The chemical problem at this site is how to cover a mixed surface: aromatic and aliphatic side chains on the target's helices lie among histidines, charged residues and loops with exposed backbone. A binder has to bury the greasy parts while leaving the polar groups with partners or access to water. The target is a protein adenylyltransferase from Pseudomonadota, possibly just one domain of it, and the binder is a 69-residue helical minibinder.

Target sequence: MDIAKGDTRFCTFPRIEIEANKLFKQLEQQNYFQGLAKPVLIQKIADFYCEVNVIHPFREGNGRTQRIFFEHLLAHCGYGVQWSKINNKEVWIQANIDGFNCRLDGLIAIFEACIITPE

Starting binder: MMEEVKRRLAEVEEAVNNNGKLSQSDKVGIIALARGIFPIFIKTMEQGGTEADLQRFKRYMQRIYDLYN

Here is the predicted structure of the unmutated complex.
């Protein structure tokens, strides 16, 4: 299934701006995930990552925009991200599909591997 | 410091919106990124942000700048 095709009607330009602002407001209301124990933070990040994928507000074509955002958010929480630890494309794709269906196990496992303490 | 950061966000948005070489999709994505990142940086510095936090933000700003230049 081509997820990008399925989101066209809900992800038009005016709708994307509205939904992105809602996501950023929700993040602010959750205090940008500060002060959470790492296992709880990872669950919040996995859930938020799925919300971002549904709305797809970072429309730049190679995913750099989305990676920059999450790197900054996690740095705010005191963590780094090593995207290179996501080295199995099929596992990554399946984890994102599962997340779209509200099953976070795969994304949590992946983020456990790639979210690191920067020292 | 906070008013300067807000002014910087407005400058980024204006520059992106006026960039005739960007597709509408790219404009939307870059502006969304800037709008998401600037408040996080403001919060970091309000809570006692470090020189490392500032240097990291400058690197993210350069990466954003590179998206529309």
């Amino acid at each position: 299934m081509d997820i990008a095709k399925g989101d066209t009607r809900f992800c038009t330009f005016p709708r994307i701006e509205i939904e992105a602002n809602k996501l950023f407001k929700q993040l602010e209301q959750q205090n940008y995930f500060q002060g959470l124990a790492k296992p709880v933070l990872i669950q919040k990040i996995a859930d938020f990552y799925c919300e971002v994928n549904v709305i797809h507000p970072f429309r730049e074509g190679n995913g750099r925009t989305q990676r920059i955002f999450f790197e900054h958010l996690l740095a705010h929480c005191g963590y780094g991200v090593q995207w290179s630890k996501i080295n199995n494309k099929e596992v990554w794709i399946q984890a994102n599909i599962d997340g779209f269906n509200c099953r976070l196990d795969g994304l949590i496992a992946i983020f456990e591997a790639c979210i690191i303490t920067p020292e | 410091m906070m008013e300067e950061v807000k002014r910087r966000l407005a400058e980024v948005e204006e520059a992106v919106n006026n960039n005739g070489k960007l597709s509408q999709s790219d404009k939307v994505g870059i502006i969304a990124l800037a709008r998401g990142i600037f408040p996080i940086f403001i919060k970091t510095m309000e809570q006692g942000g470090t020189e490392a936090d500032l240097q990291r933000f400058k690197r993210y700003m350069q990466r954003i700048y590179d998206l529309y230049n």

Every binding verdict here comes from scoring the interface of a predicted structure, so neither structures nor outcomes are measured. The binder initially makes most of its contacts through helix 2, with helix 3 alongside. Each mutant is compared with the parent, meaning the best design so far.

F41S, in helix 2, leaves predicted affinity about where it was. The phenylalanine only grazes the target's H72, whereas serine hydrogen bonds to it. The binder also shifts, gaining packing on target T65 and Q66 but losing it on F58, along with a bond to the R59 backbone. These changes may simply cancel, and the parent keeps F41.

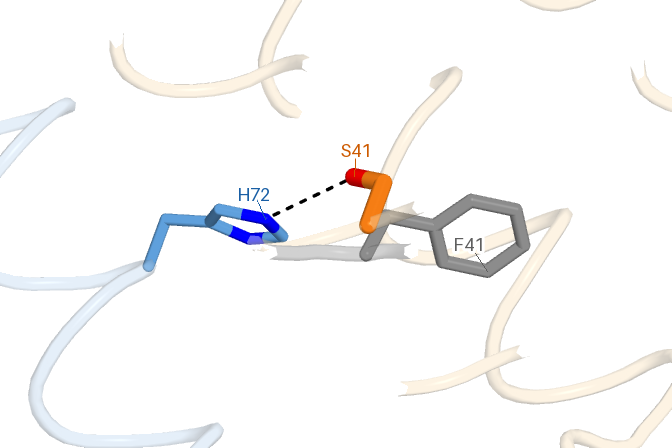
F41S beside target H72, with the old side chain gray, the new one orange and target residues blue. Each close-up shows one of several predicted models, with close polar atoms joined by dashes; some don't hold up in repeat predictions, and the text doesn't count them.

I37K is predicted to diminish binding sharply. In the parent, this helix 2 isoleucine lies against target F69 and H72, and its backbone hydrogen bonds to H72. The mutant has no reliable docked structure to inspect, but burying a charge against those rings would plausibly be expensive.

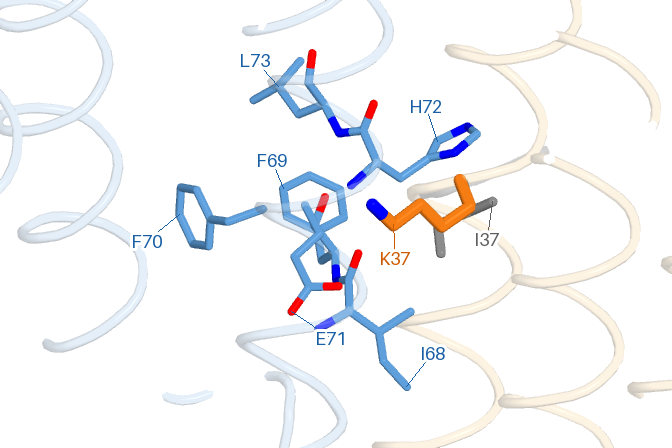
I37K laid onto the parent's pose, near target I68, F69, H72 and L73.

With L33K, predicted affinity falls steeply. One helical turn before position 37, the leucine nestles among target F58, T65, I68 and F69, and with lysine the complex cannot be placed with confidence. That largely nonpolar patch probably offers an ammonium group little in return for the water it sheds.

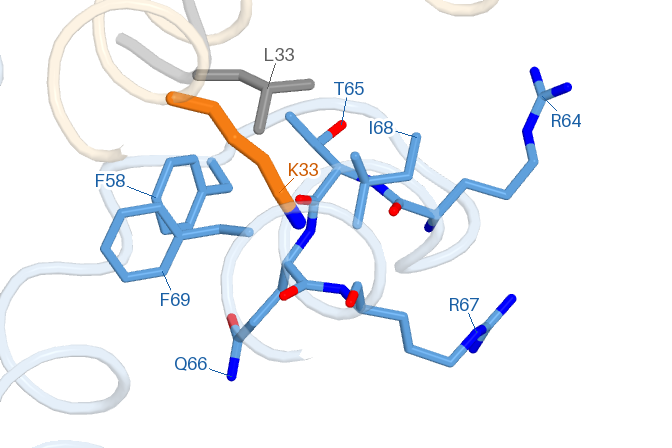
L33K laid onto the parent's pose, near target F58, T65, I68 and F69.

Reversing a helix 2 charge with R35E is predicted to diminish binding. The arginine forms a salt bridge with target E17, and the glutamate version gives no dependable pose. Putting one carboxylate near another may hurt as much as losing the bridge, though this mutant cannot separate the two effects.

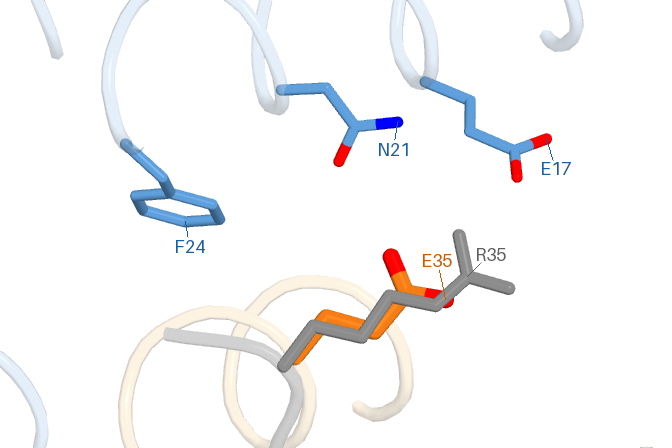
R35E with target E17, N21 and F24.

Predicted affinity falls with V28F. Near the start of helix 2, valine rests on target F13 and R59. Phenylalanine lies against E17 instead, and the binder's S25 loses its hydrogen bond to the R59 backbone. The ring seems too large to sit where valine does.

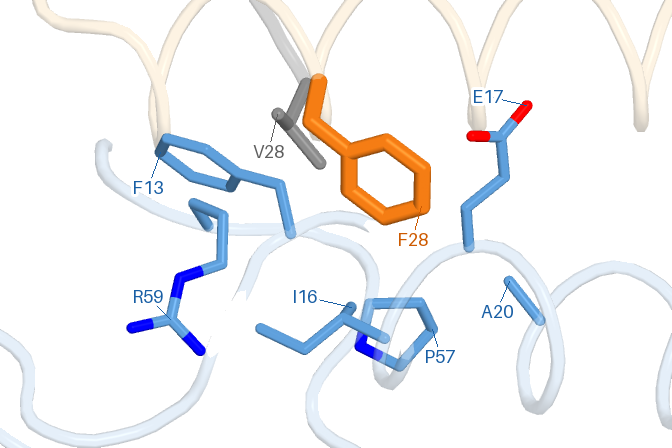
V28F with target F13, I16, E17 and R59.

I37R brings a large fall in predicted affinity. The isoleucine's contacts with target F69 and H72 give way to an uncertain pose. Arginine can stack on aromatic rings, but here its length and charge apparently outweigh that possibility.

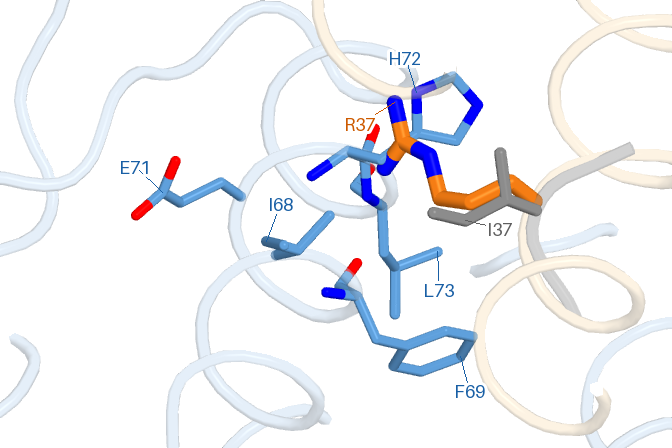
I37R laid onto the parent's pose, near target F69, E71 and H72.

K43I, toward the far end of helix 2, is predicted to diminish binding. Lysine lays its carbon chain on target Y32 and H76 and hydrogen bonds to N31. The mutant's placement is unreliable, but a shorter, branched side chain would presumably lack both the reach and the polar tip for that arrangement.

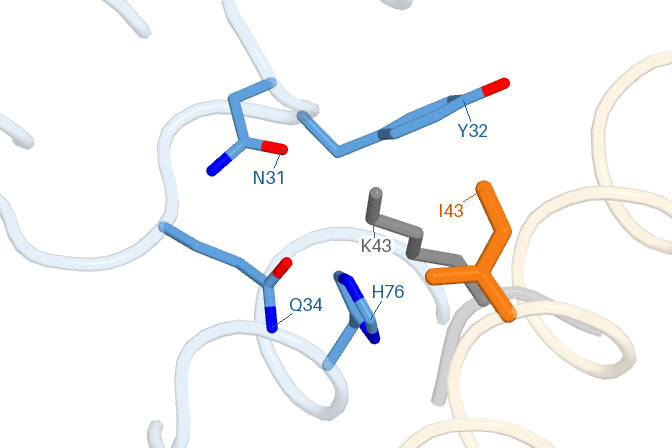
K43I with target N31, Y32, Q34 and H76.

For I37Y, predicted affinity falls, though less than with lysine or arginine. Again no trustworthy pose replaces the parent's packing on target F69 and H72. Tyrosine is uncharged, which may soften the penalty, but its broad ring is probably a poor match for a space that suits isoleucine.

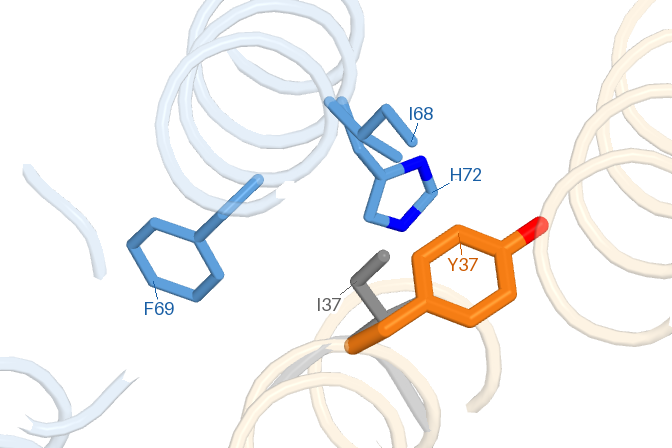
I37Y with target I68, F69 and H72.

K43P is predicted to diminish binding severely, and the complex is left without a convincing pose. Like isoleucine, proline cannot reproduce lysine's bond to target N31 or its long contact with Y32 and H76. It also lacks a backbone NH, so distortion of helix 2 could explain the extra damage.

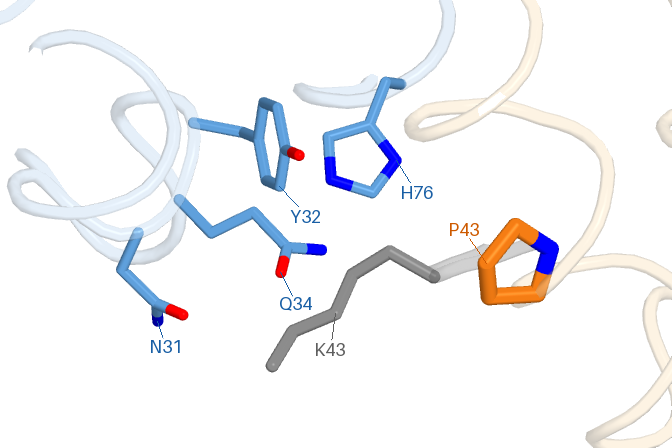
K43P laid onto the parent's pose, near target N31, Y32 and H76.

G36I sends predicted affinity far down. This helix 2 glycine makes only glancing contact with target F24 and F69, which can look like room to fill. Isoleucine yields no well-defined complex, suggesting that the absence of a side chain is what lets the helix come so close.

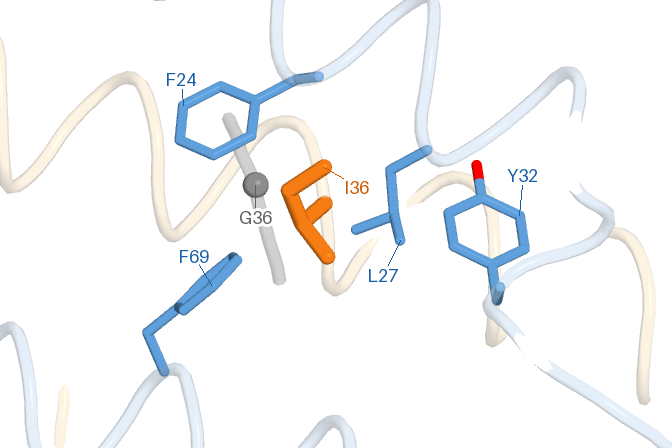
G36I with target F24, L27, Y32 and F69.

S25D is predicted to boost binding strongly. At the start of helix 2, serine hydrogen bonds to the backbone of target R59. Aspartate instead bonds to T12 and the F13 backbone, and rests against I16. The binder's D26 gains a bond to target H56, V28 meets E17 and I30 meets T65, while some packing on F58 and I68 and a bond to the E71 backbone are lost. A carboxylate is a good hydrogen bond acceptor, and the gain probably reflects this whole end of the helix settling differently. The S25D mutant becomes the parent.

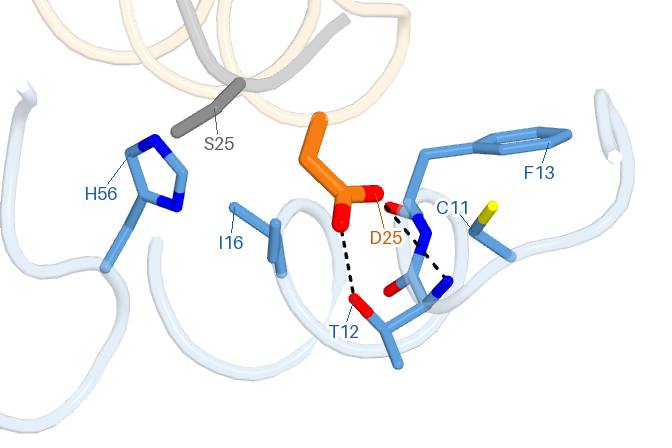
S25D with target T12, F13, I16 and H56, the old binder laid onto the new pose.

Against this new parent, R56W in helix 3 is predicted to diminish binding. Arginine touches target A75, while tryptophan lies on H72 and bonds to its backbone. Helix 3 picks up further packing, but the binder's I40 comes off target F69 and H72, and I30 comes off T65. The bulky ring appears to win its contacts at the expense of helix 2.

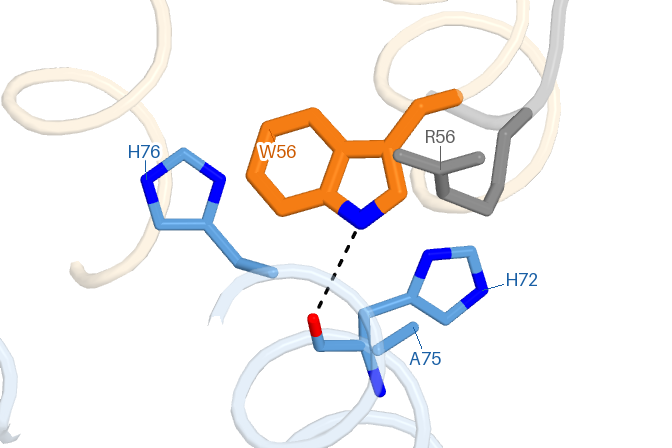
R56W with target H72, A75 and H76.

Predicted affinity falls a long way with D26H. The aspartate, early in helix 2, hydrogen bonds to target H56 and N62, whereas histidine merely brushes E60. The binder's neighboring D25 also loses its hold on the target's F13 backbone and I16. A short carboxylate seems to secure this end in a way that an imidazole cannot.

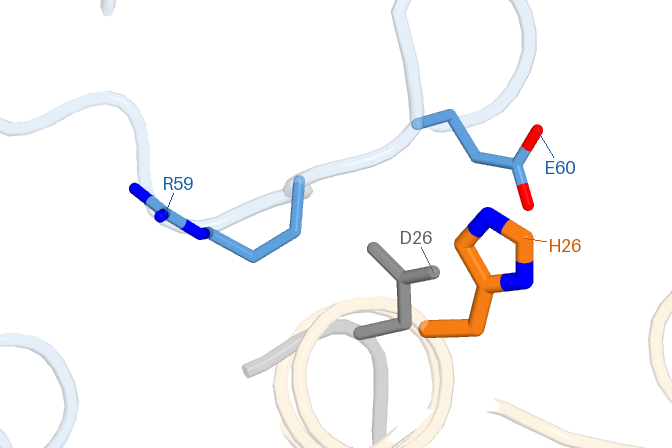
D26H with target R59 and E60, the old binder laid onto the new pose.

L67M makes no real difference to predicted affinity. Near the end of helix 3, leucine sits against target R64. Methionine keeps that contact and reaches target I68, while the binder's Y68 gains a bond to the target's N62 backbone. The position seems to tolerate either nonpolar chain, and L67 stays.

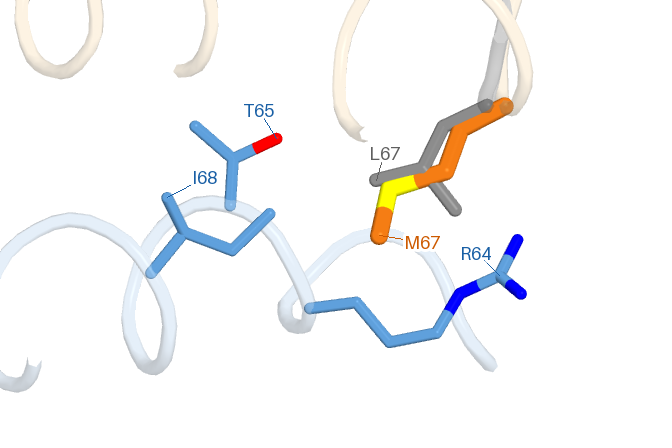
L67M with target R64, T65 and I68.

I40V is predicted to diminish binding greatly. In helix 2, isoleucine touches target Y32, F69, H72, L73 and H76, and valine no longer reaches F69 or L73. The binder shifts, with its D25 losing the target's F13 backbone and its D26 leaving H56 and lying near the like-charged E60. One carbon's worth of packing in this pocket may help position the entire helix.

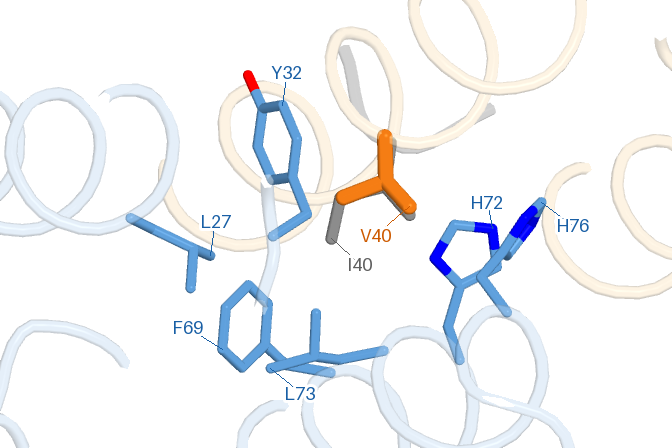
I40V with target Y32, F69, H72, L73 and H76.

With D26N, predicted affinity falls, although less than with histidine. Asparagine has nearly the shape of aspartate, yet it only skims target R59, E60 and G61 instead of bonding to H56 and N62. The binder's D25 again loses its bond to the F13 backbone. Both replacements point to a need for the carboxylate itself.

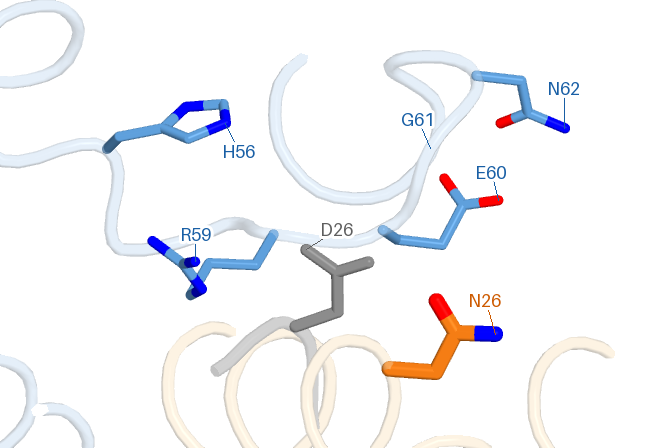
D26N with target H56, R59, E60, G61 and N62.

A large fall in predicted affinity follows I37E. Glutamate keeps the isoleucine's packing on target F69 and H72 and adds a hydrogen bond to H72. However, the binder moves, and its D25 and D26 lose their bonds to the F13 backbone and H56. All three charged replacements at position 37 fare very poorly, so burying a charge of either sign is the likely problem.

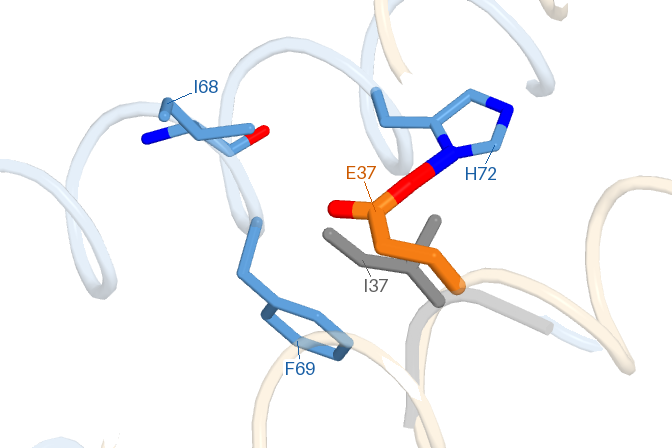
I37E with target I68, F69 and H72.

Q24M, at the start of helix 2, is predicted to diminish binding substantially. Glutamine and methionine both lie against target F13, so the local contact does not explain the result. The binder's D25 does move from F13 and I16 toward target R59, and D26 loses H56, which suggests that the arrangement at this end is easily upset.

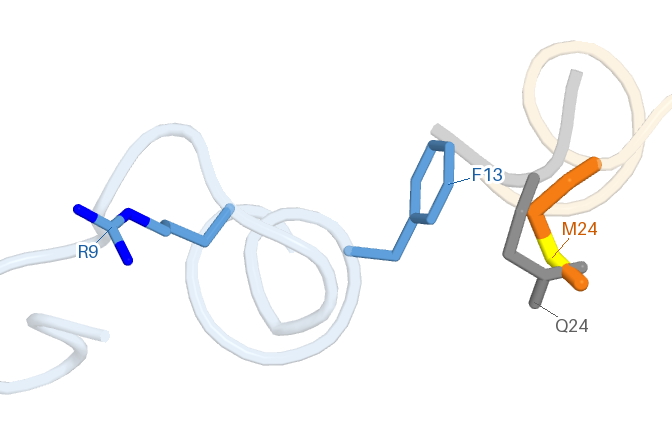
Q24M with target R9 and F13.

Predicted affinity rises with Y60H. In helix 3, tyrosine rests on target I68, E71 and H72, and histidine keeps all three contacts while adding a hydrogen bond to H72. The binder's F57 also comes against H72, although its R35 loses the salt bridge to target E17. The smaller ring, with its bonding nitrogens, plausibly fits this partly polar spot better, and the mutation is kept.

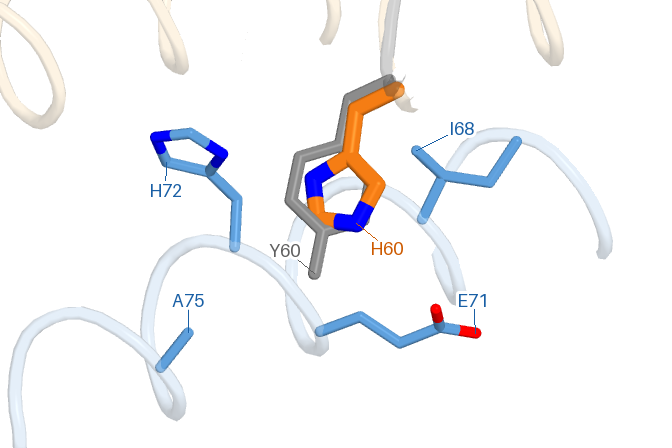
Y60H with target I68, E71, H72 and A75.

The best design overall therefore carries S25D and Y60H. It has a confidently modelled interface and is predicted to bind far better than the starting binder.

Final binder: MMEEVKRRLAEVEEAVNNNGKLSQDDKVGIIALARGIFPIFIKTMEQGGTEADLQRFKRHMQRIYDLYN

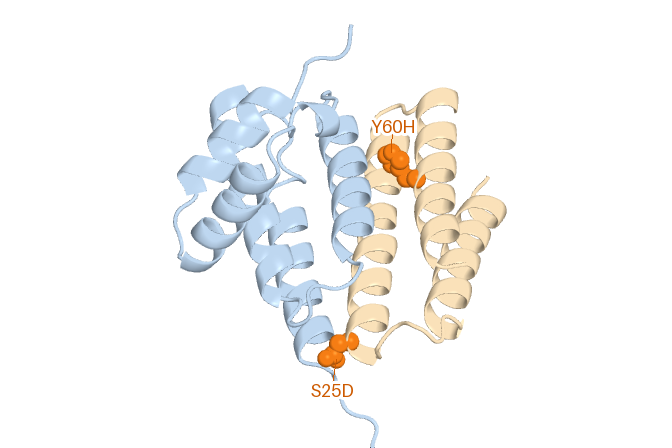
The final complex, with the target pale blue, the binder pale orange and the side chains that differ from the start shown as orange spheres.

What the predictions favor against this target is a closely fitted aliphatic stripe along binder helix 2. L33 covers target T65, Q66 and F69, I37 lies on F69 and H72, and I40 fills the pocket between Y32, F69, H72, L73 and H76. Glycine at binder position 36 appears to allow the close approach. Avoid charge at 33 or 37, extra bulk at 28, 36 or 37, and a shorter side chain at 40.

Around that stripe, the predictions favor particular polar residues. Aspartate is preferred at binder positions 25 and 26: in the final model D26 bonds to target H56, while D25 keeps its packing on I16 without the hydrogen bonds seen earlier. Glutamine beats methionine at 24, and lysine at 43, lying on target Y32 and H76, beats isoleucine or proline. Avoid glutamate at binder position 35, even though the final design does without the arginine's salt bridge.

On helix 3, histidine at binder position 60 is favored for both packing and bonding to target H72, and tryptophan at 56 is disfavored. The binder's R63 pairs with target E71, and its T44 and Q47 in helix 2 bond to H76 and Q34, but these go untested. Binder positions 41 and 67 tolerate the replacements tried. A new hydrogen bond alone is no guarantee of higher predicted affinity, particularly when helix 2 gives up contacts in exchange.